# Mutating a nanobody against a Shewanella DUF3081 family protein

Our target is a DUF3081 family protein from Shewanella: MNHAINMTQALRVYALVIDKGTKAQDSQQANTQQLNTESDDNSYCYEEMLAWSDYDGYTAYLKYNQVTLTLLFHGKYLLDYPSDAKLAAFIQKLNKLANEVK

Our starting binder is this nanobody, numbered sequentially along its chain: QVQLQESGGGLVQAGGSLRLSCAASGRTFGLFGMGWFRQAPGKEREFVTAISARSGDTNYADSVKGRFTISRDNAKNTAYLQMNSLKPEDTAVYYCAGNVIADLTYPEYVNYWGQGTQVTVSS

Computed backbone of the complex, before any changes:
């Protein structure tokens, strides 16, 4: 199955979540509780998309409904997802949020 | 919405110094890598330097190592570029860049650009 993660769109969505989101500790969304151990002070949540990074931003993460997209240097990425249906939903959510970024 | 605003450009003689500033709007400045690119007439925009969000790790293009120093003041939401020992080939429009990850080596991955400030080094 082909999946088309556009790295430029993913980075714009990450920036959107950081810019318009709230810190995950202040969020009332149930999904953020499953990620608190990995998404402490640097995590933000916007429209159920969770974003965080390592300490200096060398690796960044987007997570939505059990799907994690890891953003790496040189335009590379990794995906961790439990099913093709969940991945498709993630890609739809990513595209929806990317359309909010002008 | 994050906006970047450069200042400090101008005309300077070769061997001189200049300090650029980049003021950022937004409460999340400390989460961004910051950097500088430059573009000389007829050339592509090129990487100059970057500084990481929290530990202050720096990276420099070979052409500026030892002459330029990047720094940041997260309390003032500002990044700085101290340019010493300036050469005529440093003449360019300098752009402040912000990125949510520290990979500022490719301009297409930059999340936020400033408007640019002209630096002209006369011989």
């Amino acid at each position: 199955m082909n999946h088309a993660i556009n790295m430029t769109q993913a980075l714009r969505v990450y920036a959107l979540v950081i810019d318009k989101g709230t810190k995950a500790q202040d969020s009332q969304q149930a999904n953020t509780q499953q990620l608190n151990t990995e998404s402490d002070d640097n995590s933000y949540c916007y429209e159920e998309m969770l974003a965080w990074s390592d300490y200096d931003g060398y690796t960044a993460y987007l997570k939505y409904n059990q799907v994690t997209l890891t953003l790496l240097f040189h335009g590379k990425y990794l995906l961790d997802y439990p099913s093709d249906a969940k991945l498709a939903a993630f890609i739809q959510k990513l595209n929806k949020l990317a359309n909010e970024v002008k | 919405q994050v906006q970047l605003q450069e200042s400090g450009g101008g005309l300077v003689q070769a061997g001189g110094s200049l300090r650029l500033s980049c003021a950022a709007s937004g409460r999340t400045f400390g989460l961004f890598g910051m950097g500088w690119f430059r573009q000389a007439p007829g050339k592509e925009r090129e990487f100059v330097t970057a500084i990481s969000a929290r530990s202050g790790d720096t990276n420099y293009a070979d052409s500026v190592k030892g002459r330029f120093t990047i720094s940041r003041d997260n309390a003032k939401n500002t990044a700085y570029l101290q340019m010493n020992s300036l050469k005529p080939e440093d003449t360019a429009v300098y752009y402040c860049a912000g990125n949510v990850i520290a990979d500022l080596t490719y301009p297409e991955y930059v999340n936020y650009w400033g408007q640019g400030t002209q630096v002209t080094v006369s011989s």

Every structure and binding effect we discuss is inferred by computation rather than measured.

Step 1. We begin with two binder mutations, p.Arg54Gln and p.Tyr112Gln, which together are a predicted loss for binding. Arg54, in CDR2, hydrogen-bonds to target Asn42, rests against target Tyr55 and bonds through its backbone to target Asp56. Tyr112, in CDR3, only grazes target Ala15. The variant cannot be placed reliably on the target, so we cannot say which mutation matters. The starting design remains the running best.

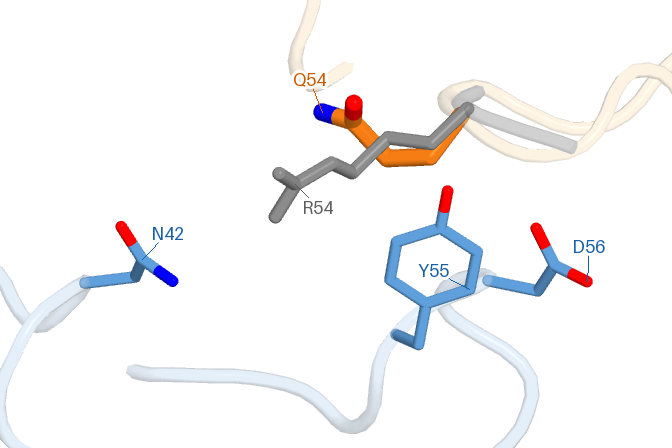
Here is p.Arg54Gln beside target Asn42, Tyr55 and Asp56, with the old side chain gray, the new one orange and target residues blue. Here and below, any dashes link polar atoms that lie close in one sampled model; a bond that most other predictions lack is treated as absent in the text.

Step 2. In simulations of the complex, the variant with p.Arg27Gln and p.Tyr109Trp is predicted to bind less favorably than the running best. Arg27, in CDR1, hydrogen-bonds to the backbone of target Gly21, while Tyr109, in CDR3, lies against target Met7, Leu11 and Gly75. Tryptophan may be too bulky there, but without a dependable model of the new complex, that is a guess.

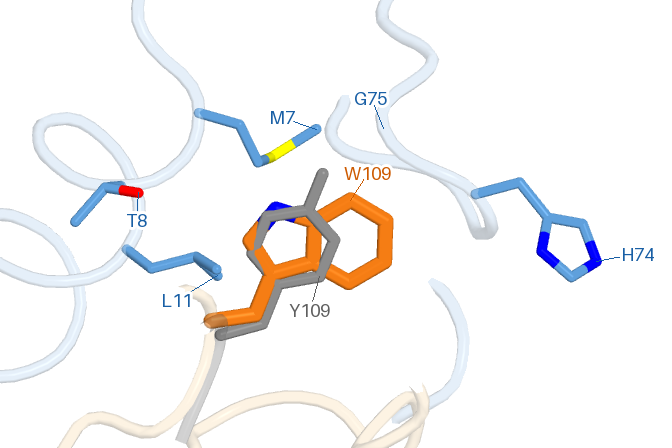
We see p.Tyr109Trp among target Met7, Thr8, Leu11, His74 and Gly75.

Step 3. For the binder carrying p.Thr28Glu and p.Tyr106Ser, predicted association with the target is on par with the running best. In CDR1, position 28 trades packing against target Ile18 for target Tyr44, and its neighbor Arg27 picks up target Asp19. In CDR3, the short serine gives up the tyrosine's contact with target His74. These changes may cancel, or may each matter little. Neither mutation is kept.

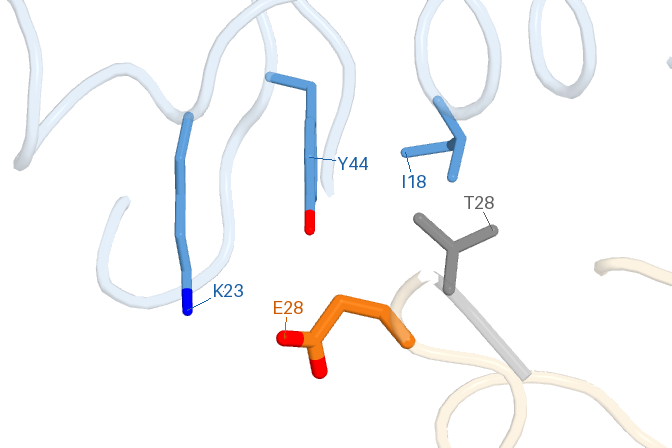
This is p.Thr28Glu, with target Ile18, Lys23 and Tyr44.

Step 4. Combining p.Arg27Leu with p.Tyr112Asn is a computed loss for binding. A leucine side chain cannot hydrogen-bond to the backbone of target Gly21, and asparagine removes the ring that brushes target Ala15. Either could contribute, but the variant's position on the target is uncertain.

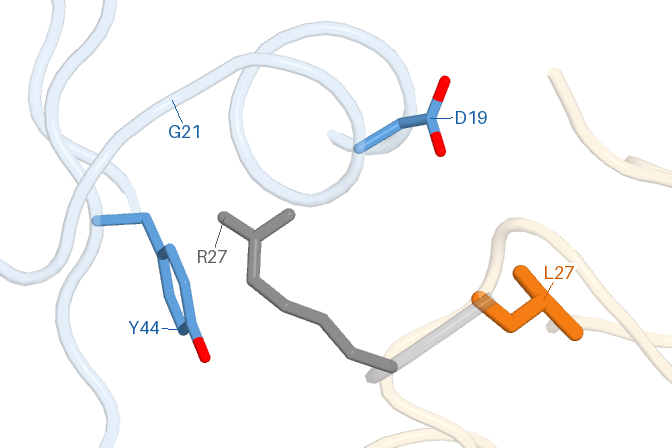
The p.Arg27Leu variant is laid onto the earlier design's pose, near target Asp19, Gly21 and Tyr44.

Step 5. Modelled with the target, the variant with p.Arg27Leu and p.Val100Ile is expected to bind less favorably than the running best. Val100, in CDR3, sits against Tyr14 and Ala15 of a target helix, where an extra carbon might crowd the fit. No trustworthy structure emerges to check this. Every variant lacking binder Arg27 has fallen behind, which suggests that it is useful, though each carries a second mutation.

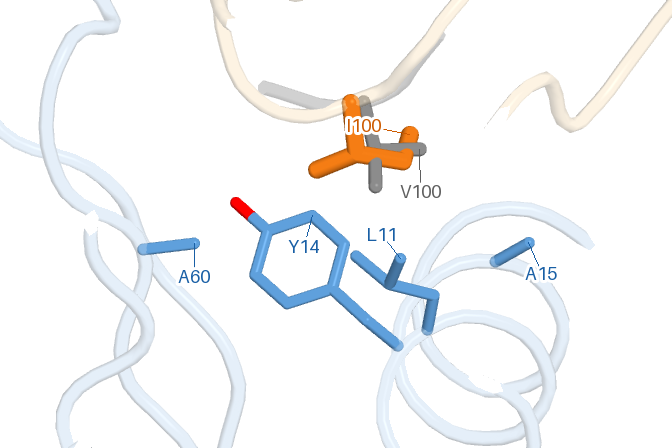
Here p.Val100Ile appears with target Leu11, Tyr14, Ala15 and Ala60.

Step 6. With p.Glu108Asp and p.Tyr109Phe in CDR3, the binder's computed association matches that of the running best. Either acid at position 108 just skims target Thr8. Phenylalanine keeps the packing against target Met7, Leu11 and Gly75, so the tyrosine hydroxyl looks dispensable. Binder Arg54 also gains a hydrogen bond to the backbone of target Tyr55. We stay with the starting design.

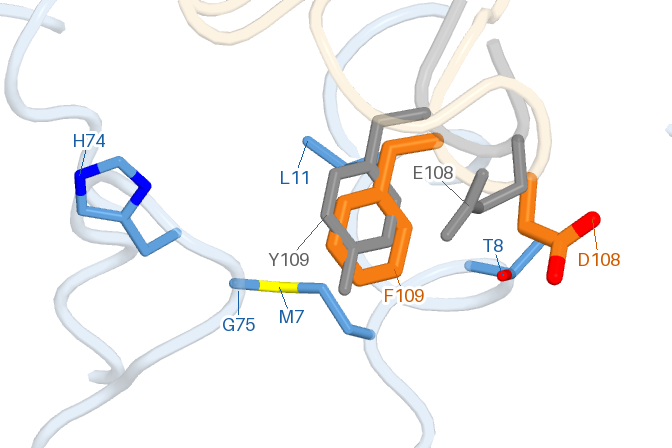
We see p.Tyr109Phe and p.Glu108Asp alongside target Met7, Thr8, Leu11, His74 and Gly75.

Step 7. The pair p.Ile101Val and p.Tyr109Ser is predicted to set binding back. Ile101, in CDR3, nestles against target Leu11 and Ala60, and binder Tyr109 covers that same leucine. Both replacements are smaller, so they plausibly leave this hydrophobic patch less well covered, although the modelled complex is too uncertain to show it.

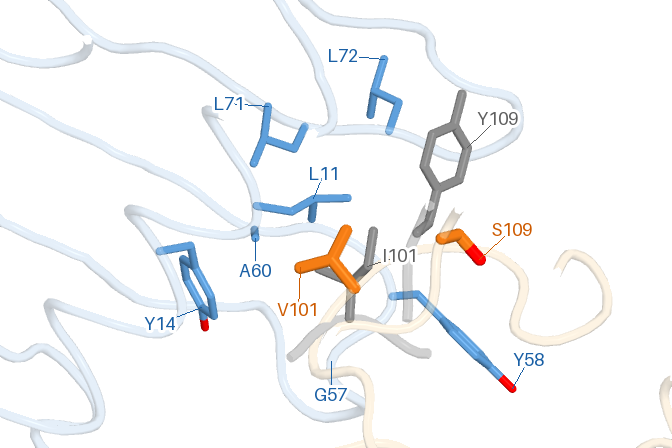
These are p.Ile101Val and p.Tyr109Ser, with target residues including Leu11, Tyr14, Ala60 and Leu71.

Step 8. In simulations, the p.Ser52Thr variant is predicted to bind far more favorably than the running best. Ser52, in CDR2, both touches and hydrogen-bonds to target Asp56. Threonine preserves those contacts and adds packing against target Tyr58, while binder Ile101 loses touch with target Ala60. The likely benefit is a methyl group laid against an aromatic residue with no sacrifice of the hydroxyl. This becomes our running best.

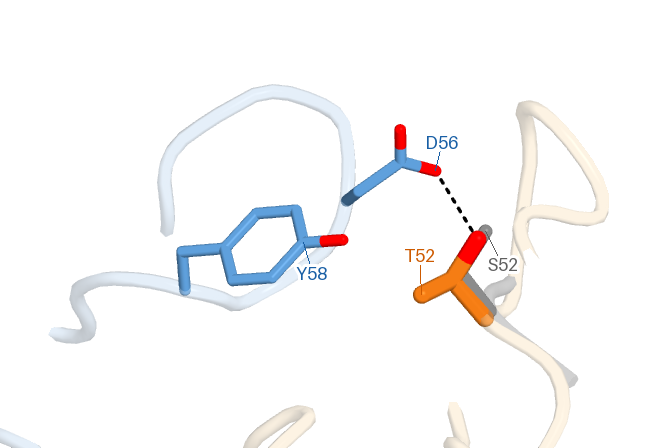
Here is p.Ser52Thr next to target Asp56 and Tyr58.

Step 9. For the binder carrying p.Arg54Gln and p.Thr105Gln, predicted association is disfavored relative to the running best. In that design, binder Arg54 forms a salt bridge with target Asp41. Neutral glutamine loses it while retaining the contacts with target Tyr55 and Asp56. Position 105, in CDR3, only brushes target His74 either way, so the lost charge is the likelier cause.

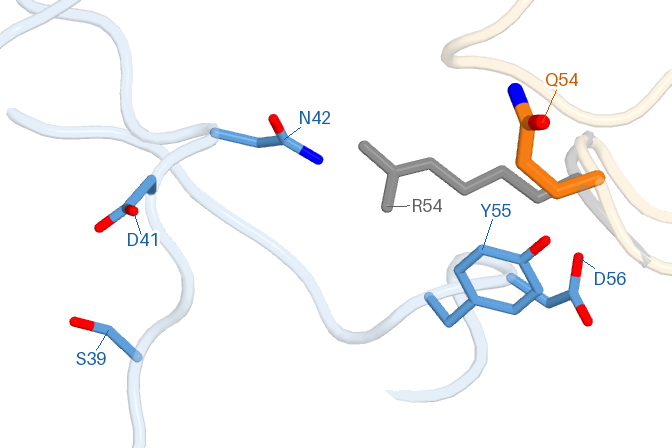
This view shows p.Arg54Gln with target Ser39, Asp41, Asn42, Tyr55 and Asp56.

Step 10. Together, p.Phe32Ile and p.Tyr106Arg are a predicted gain for binding. Phe32, in CDR1, has no lasting contact with the target, whereas isoleucine lightly touches target Ile18. Arginine at binder position 106 leans on target His74 just as tyrosine does, a job its long chain and flat tip suit. These small contact changes do not explain the gain or tell us which mutation supplies it. We carry both forward.

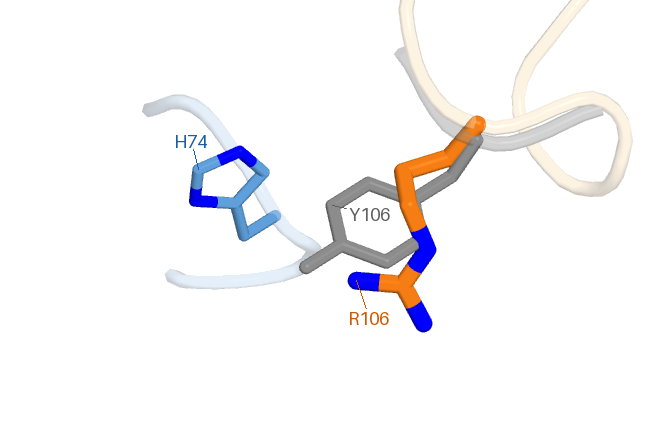
We see p.Tyr106Arg beside target His74.

Step 11. In the simulated complex, the p.Ile32Tyr variant is computed to bind far less favorably than the running best. Yet the tyrosine packs against target Ile18 and hydrogen-bonds to target Asp19. Binder Thr28 and Tyr112 also bond to that aspartate, and Tyr112 settles against target Ala15. In exchange, binder Gln1 loses its backbone bond to target Asp19, and Thr28 leaves target Ile18. Enclosing a charged group may cost more than the new bonds repay, but the contacts alone do not account for so large a drop.

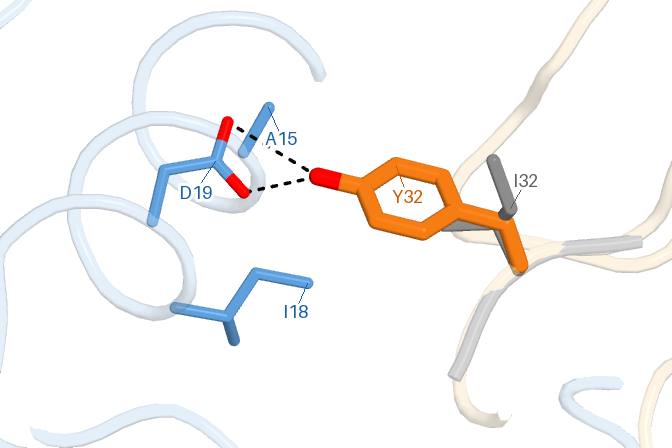
Here is p.Ile32Tyr facing target Ala15, Ile18 and Asp19.

Step 12. With p.Thr52Ile and p.Arg106Ala, the binder's modelled association is strongly disfavored relative to the running best. Isoleucine still touches target Asp56 but has no hydroxyl to bond with it, and the packing against target Tyr58 disappears. Alanine falls short of target His74. CDR1 changes too: Thr28 and Leu31 let go of target Ile18, and Phe29 replaces Leu31 against target Tyr44. The missing hydroxyl is a reasonable suspect, though we cannot separate the two mutations.

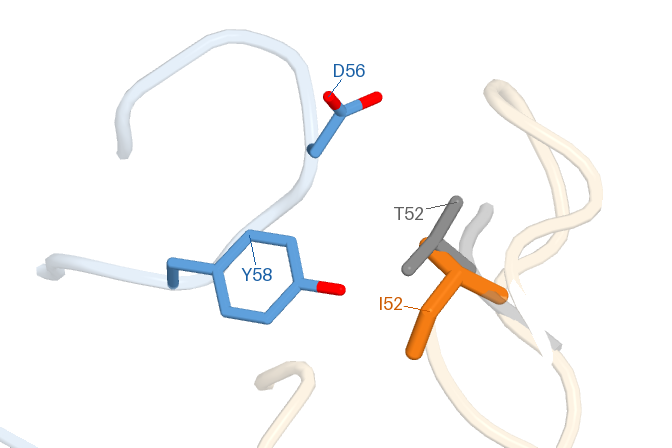
This is p.Thr52Ile, with target Asp56 and Tyr58.

Step 13. On its own, p.Ala102Pro is a large computed loss for binding. Ala102, in CDR3, makes a backbone-to-backbone hydrogen bond with target Gly57 and tucks against target Tyr58 and Phe73. Proline lacks an amide hydrogen and restricts the backbone, so it probably disturbs this close fit. We get no reliable placement for the variant.

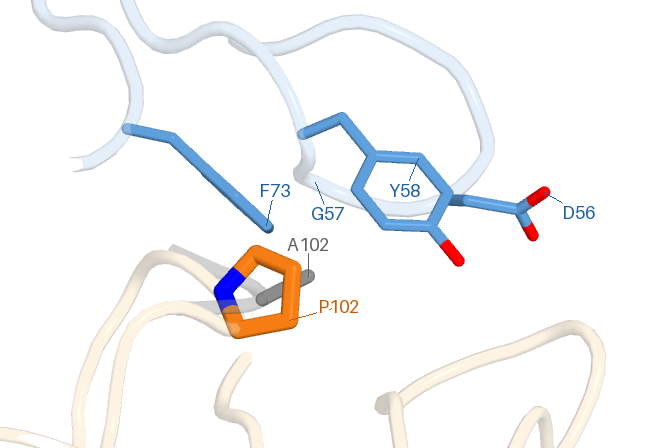
We see p.Ala102Pro among target Asp56, Gly57, Tyr58 and Phe73.

Step 14. Simulated with the target, the variant with p.Gly30Ser and p.Asn111Val is predicted to bind more favorably than the running best. Position 30, in CDR1, makes no persistent target contact before or after. In CDR3, Asn111 hydrogen-bonds to the backbone of target Leu11; valine instead packs against that leucine and bonds through its own backbone to target Arg12. Better hydrophobic cover is an appealing explanation, although the serine could help by shaping its loop. Both mutations join the running best.

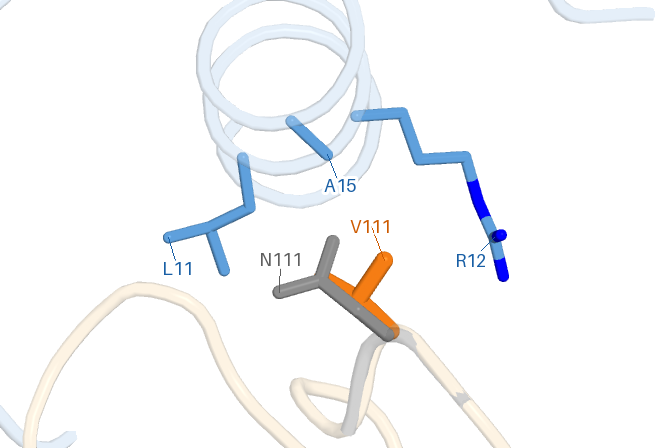
Here p.Asn111Val appears beside target Leu11, Arg12 and Ala15.

Step 15. When this updated binder carries p.Ala102Pro, its predicted association is heavily disfavored relative to the running best. Proline lies against target Gly57, Tyr58 and Phe73, but the backbone hydrogen bond is gone. Binder Thr52 also loses its bond to target Asp56, and binder Thr105 and Arg106 lose their hydrogen bond and packing, respectively, with target His74. The disturbance appears to spread across both CDR2 and CDR3.

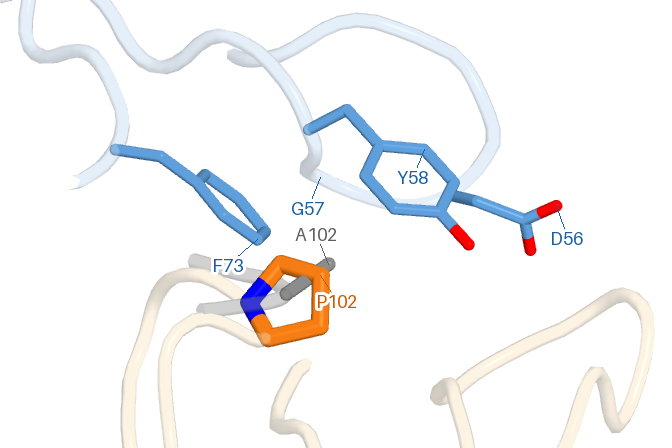
This view shows p.Ala102Pro with target Asp56, Gly57, Tyr58 and Phe73.

Step 16. The mutation p.Ile101Leu is a predicted loss for binding. Binder Ile101 rests against target Leu11, and leucine additionally reaches target Thr59, Ala60 and Leu71. However, binder Thr52 comes away from target Tyr58, and binder Thr105 loses its hydrogen bond to target His74. The differently branched side chain may gain local packing at the expense of the wider fit. We keep isoleucine.

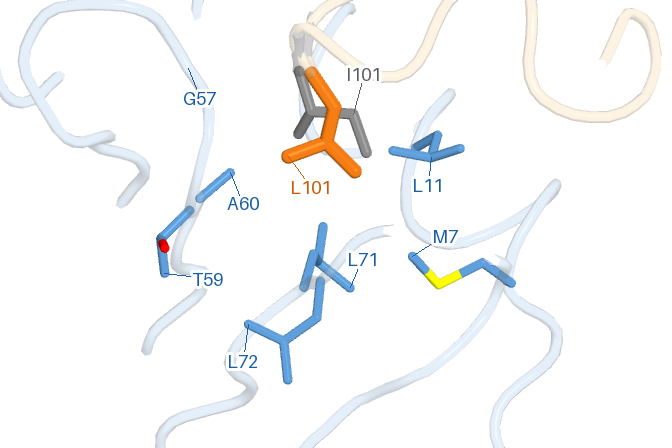
Here is p.Ile101Leu among target residues including Leu11, Thr59, Ala60 and Leu71.

The best design overall is therefore the one from step 14, carrying p.Gly30Ser, p.Phe32Ile, p.Ser52Thr, p.Tyr106Arg and p.Asn111Val. It is predicted to bind far better than the starting nanobody, and its interface is modelled with confidence.

Here is its sequence: QVQLQESGGGLVQAGGSLRLSCAASGRTFSLIGMGWFRQAPGKEREFVTAITARSGDTNYADSVKGRFTISRDNAKNTAYLQMNSLKPEDTAVYYCAGNVIADLTRPEYVVYWGQGTQVTVSS

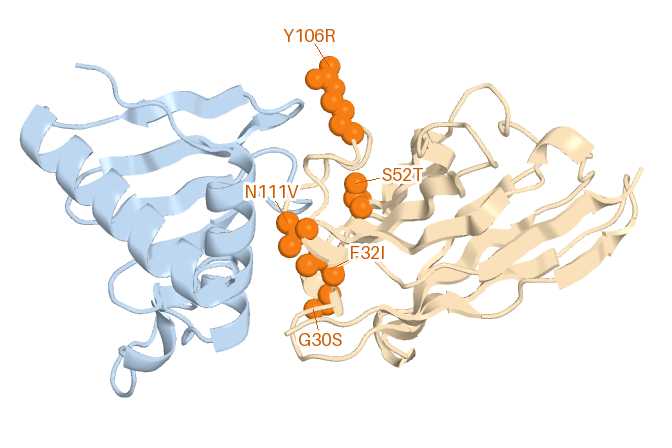
The whole final complex shows the target in pale blue and the binder in pale orange, with side chains that differ from the start as orange spheres.

So what does this target want? Around its helical residues Met7, Leu11, Tyr14 and Ala15, the predictions favor hydrophobic side chains from CDR3: Val100, Ile101, Val111 and a tyrosine or phenylalanine at 109. Shape seems to count, since leucine at 101 touches more of the target and still fares worse.

At the target loop from Tyr55 to Tyr58, they favor hydrogen bonds backed by compact packing. The clearest cases are binder Thr52, with its hydroxyl and methyl, and binder Ala102, with its free backbone amide. On weaker evidence from paired mutations, they also favor keeping the binder's arginines at 27 and 54. Arginine at binder position 106 suits target His74, though that contact may not be essential.

For the binder, the predictions argue against proline at 102, tyrosine at 32 and leucine at 101, and more tentatively against removing the hydroxyl at 52 or shrinking 101 and 109 together. Above all, they favor added packing that leaves the hydrogen bonds to target Asp56 and Gly57, and the fit around them, intact.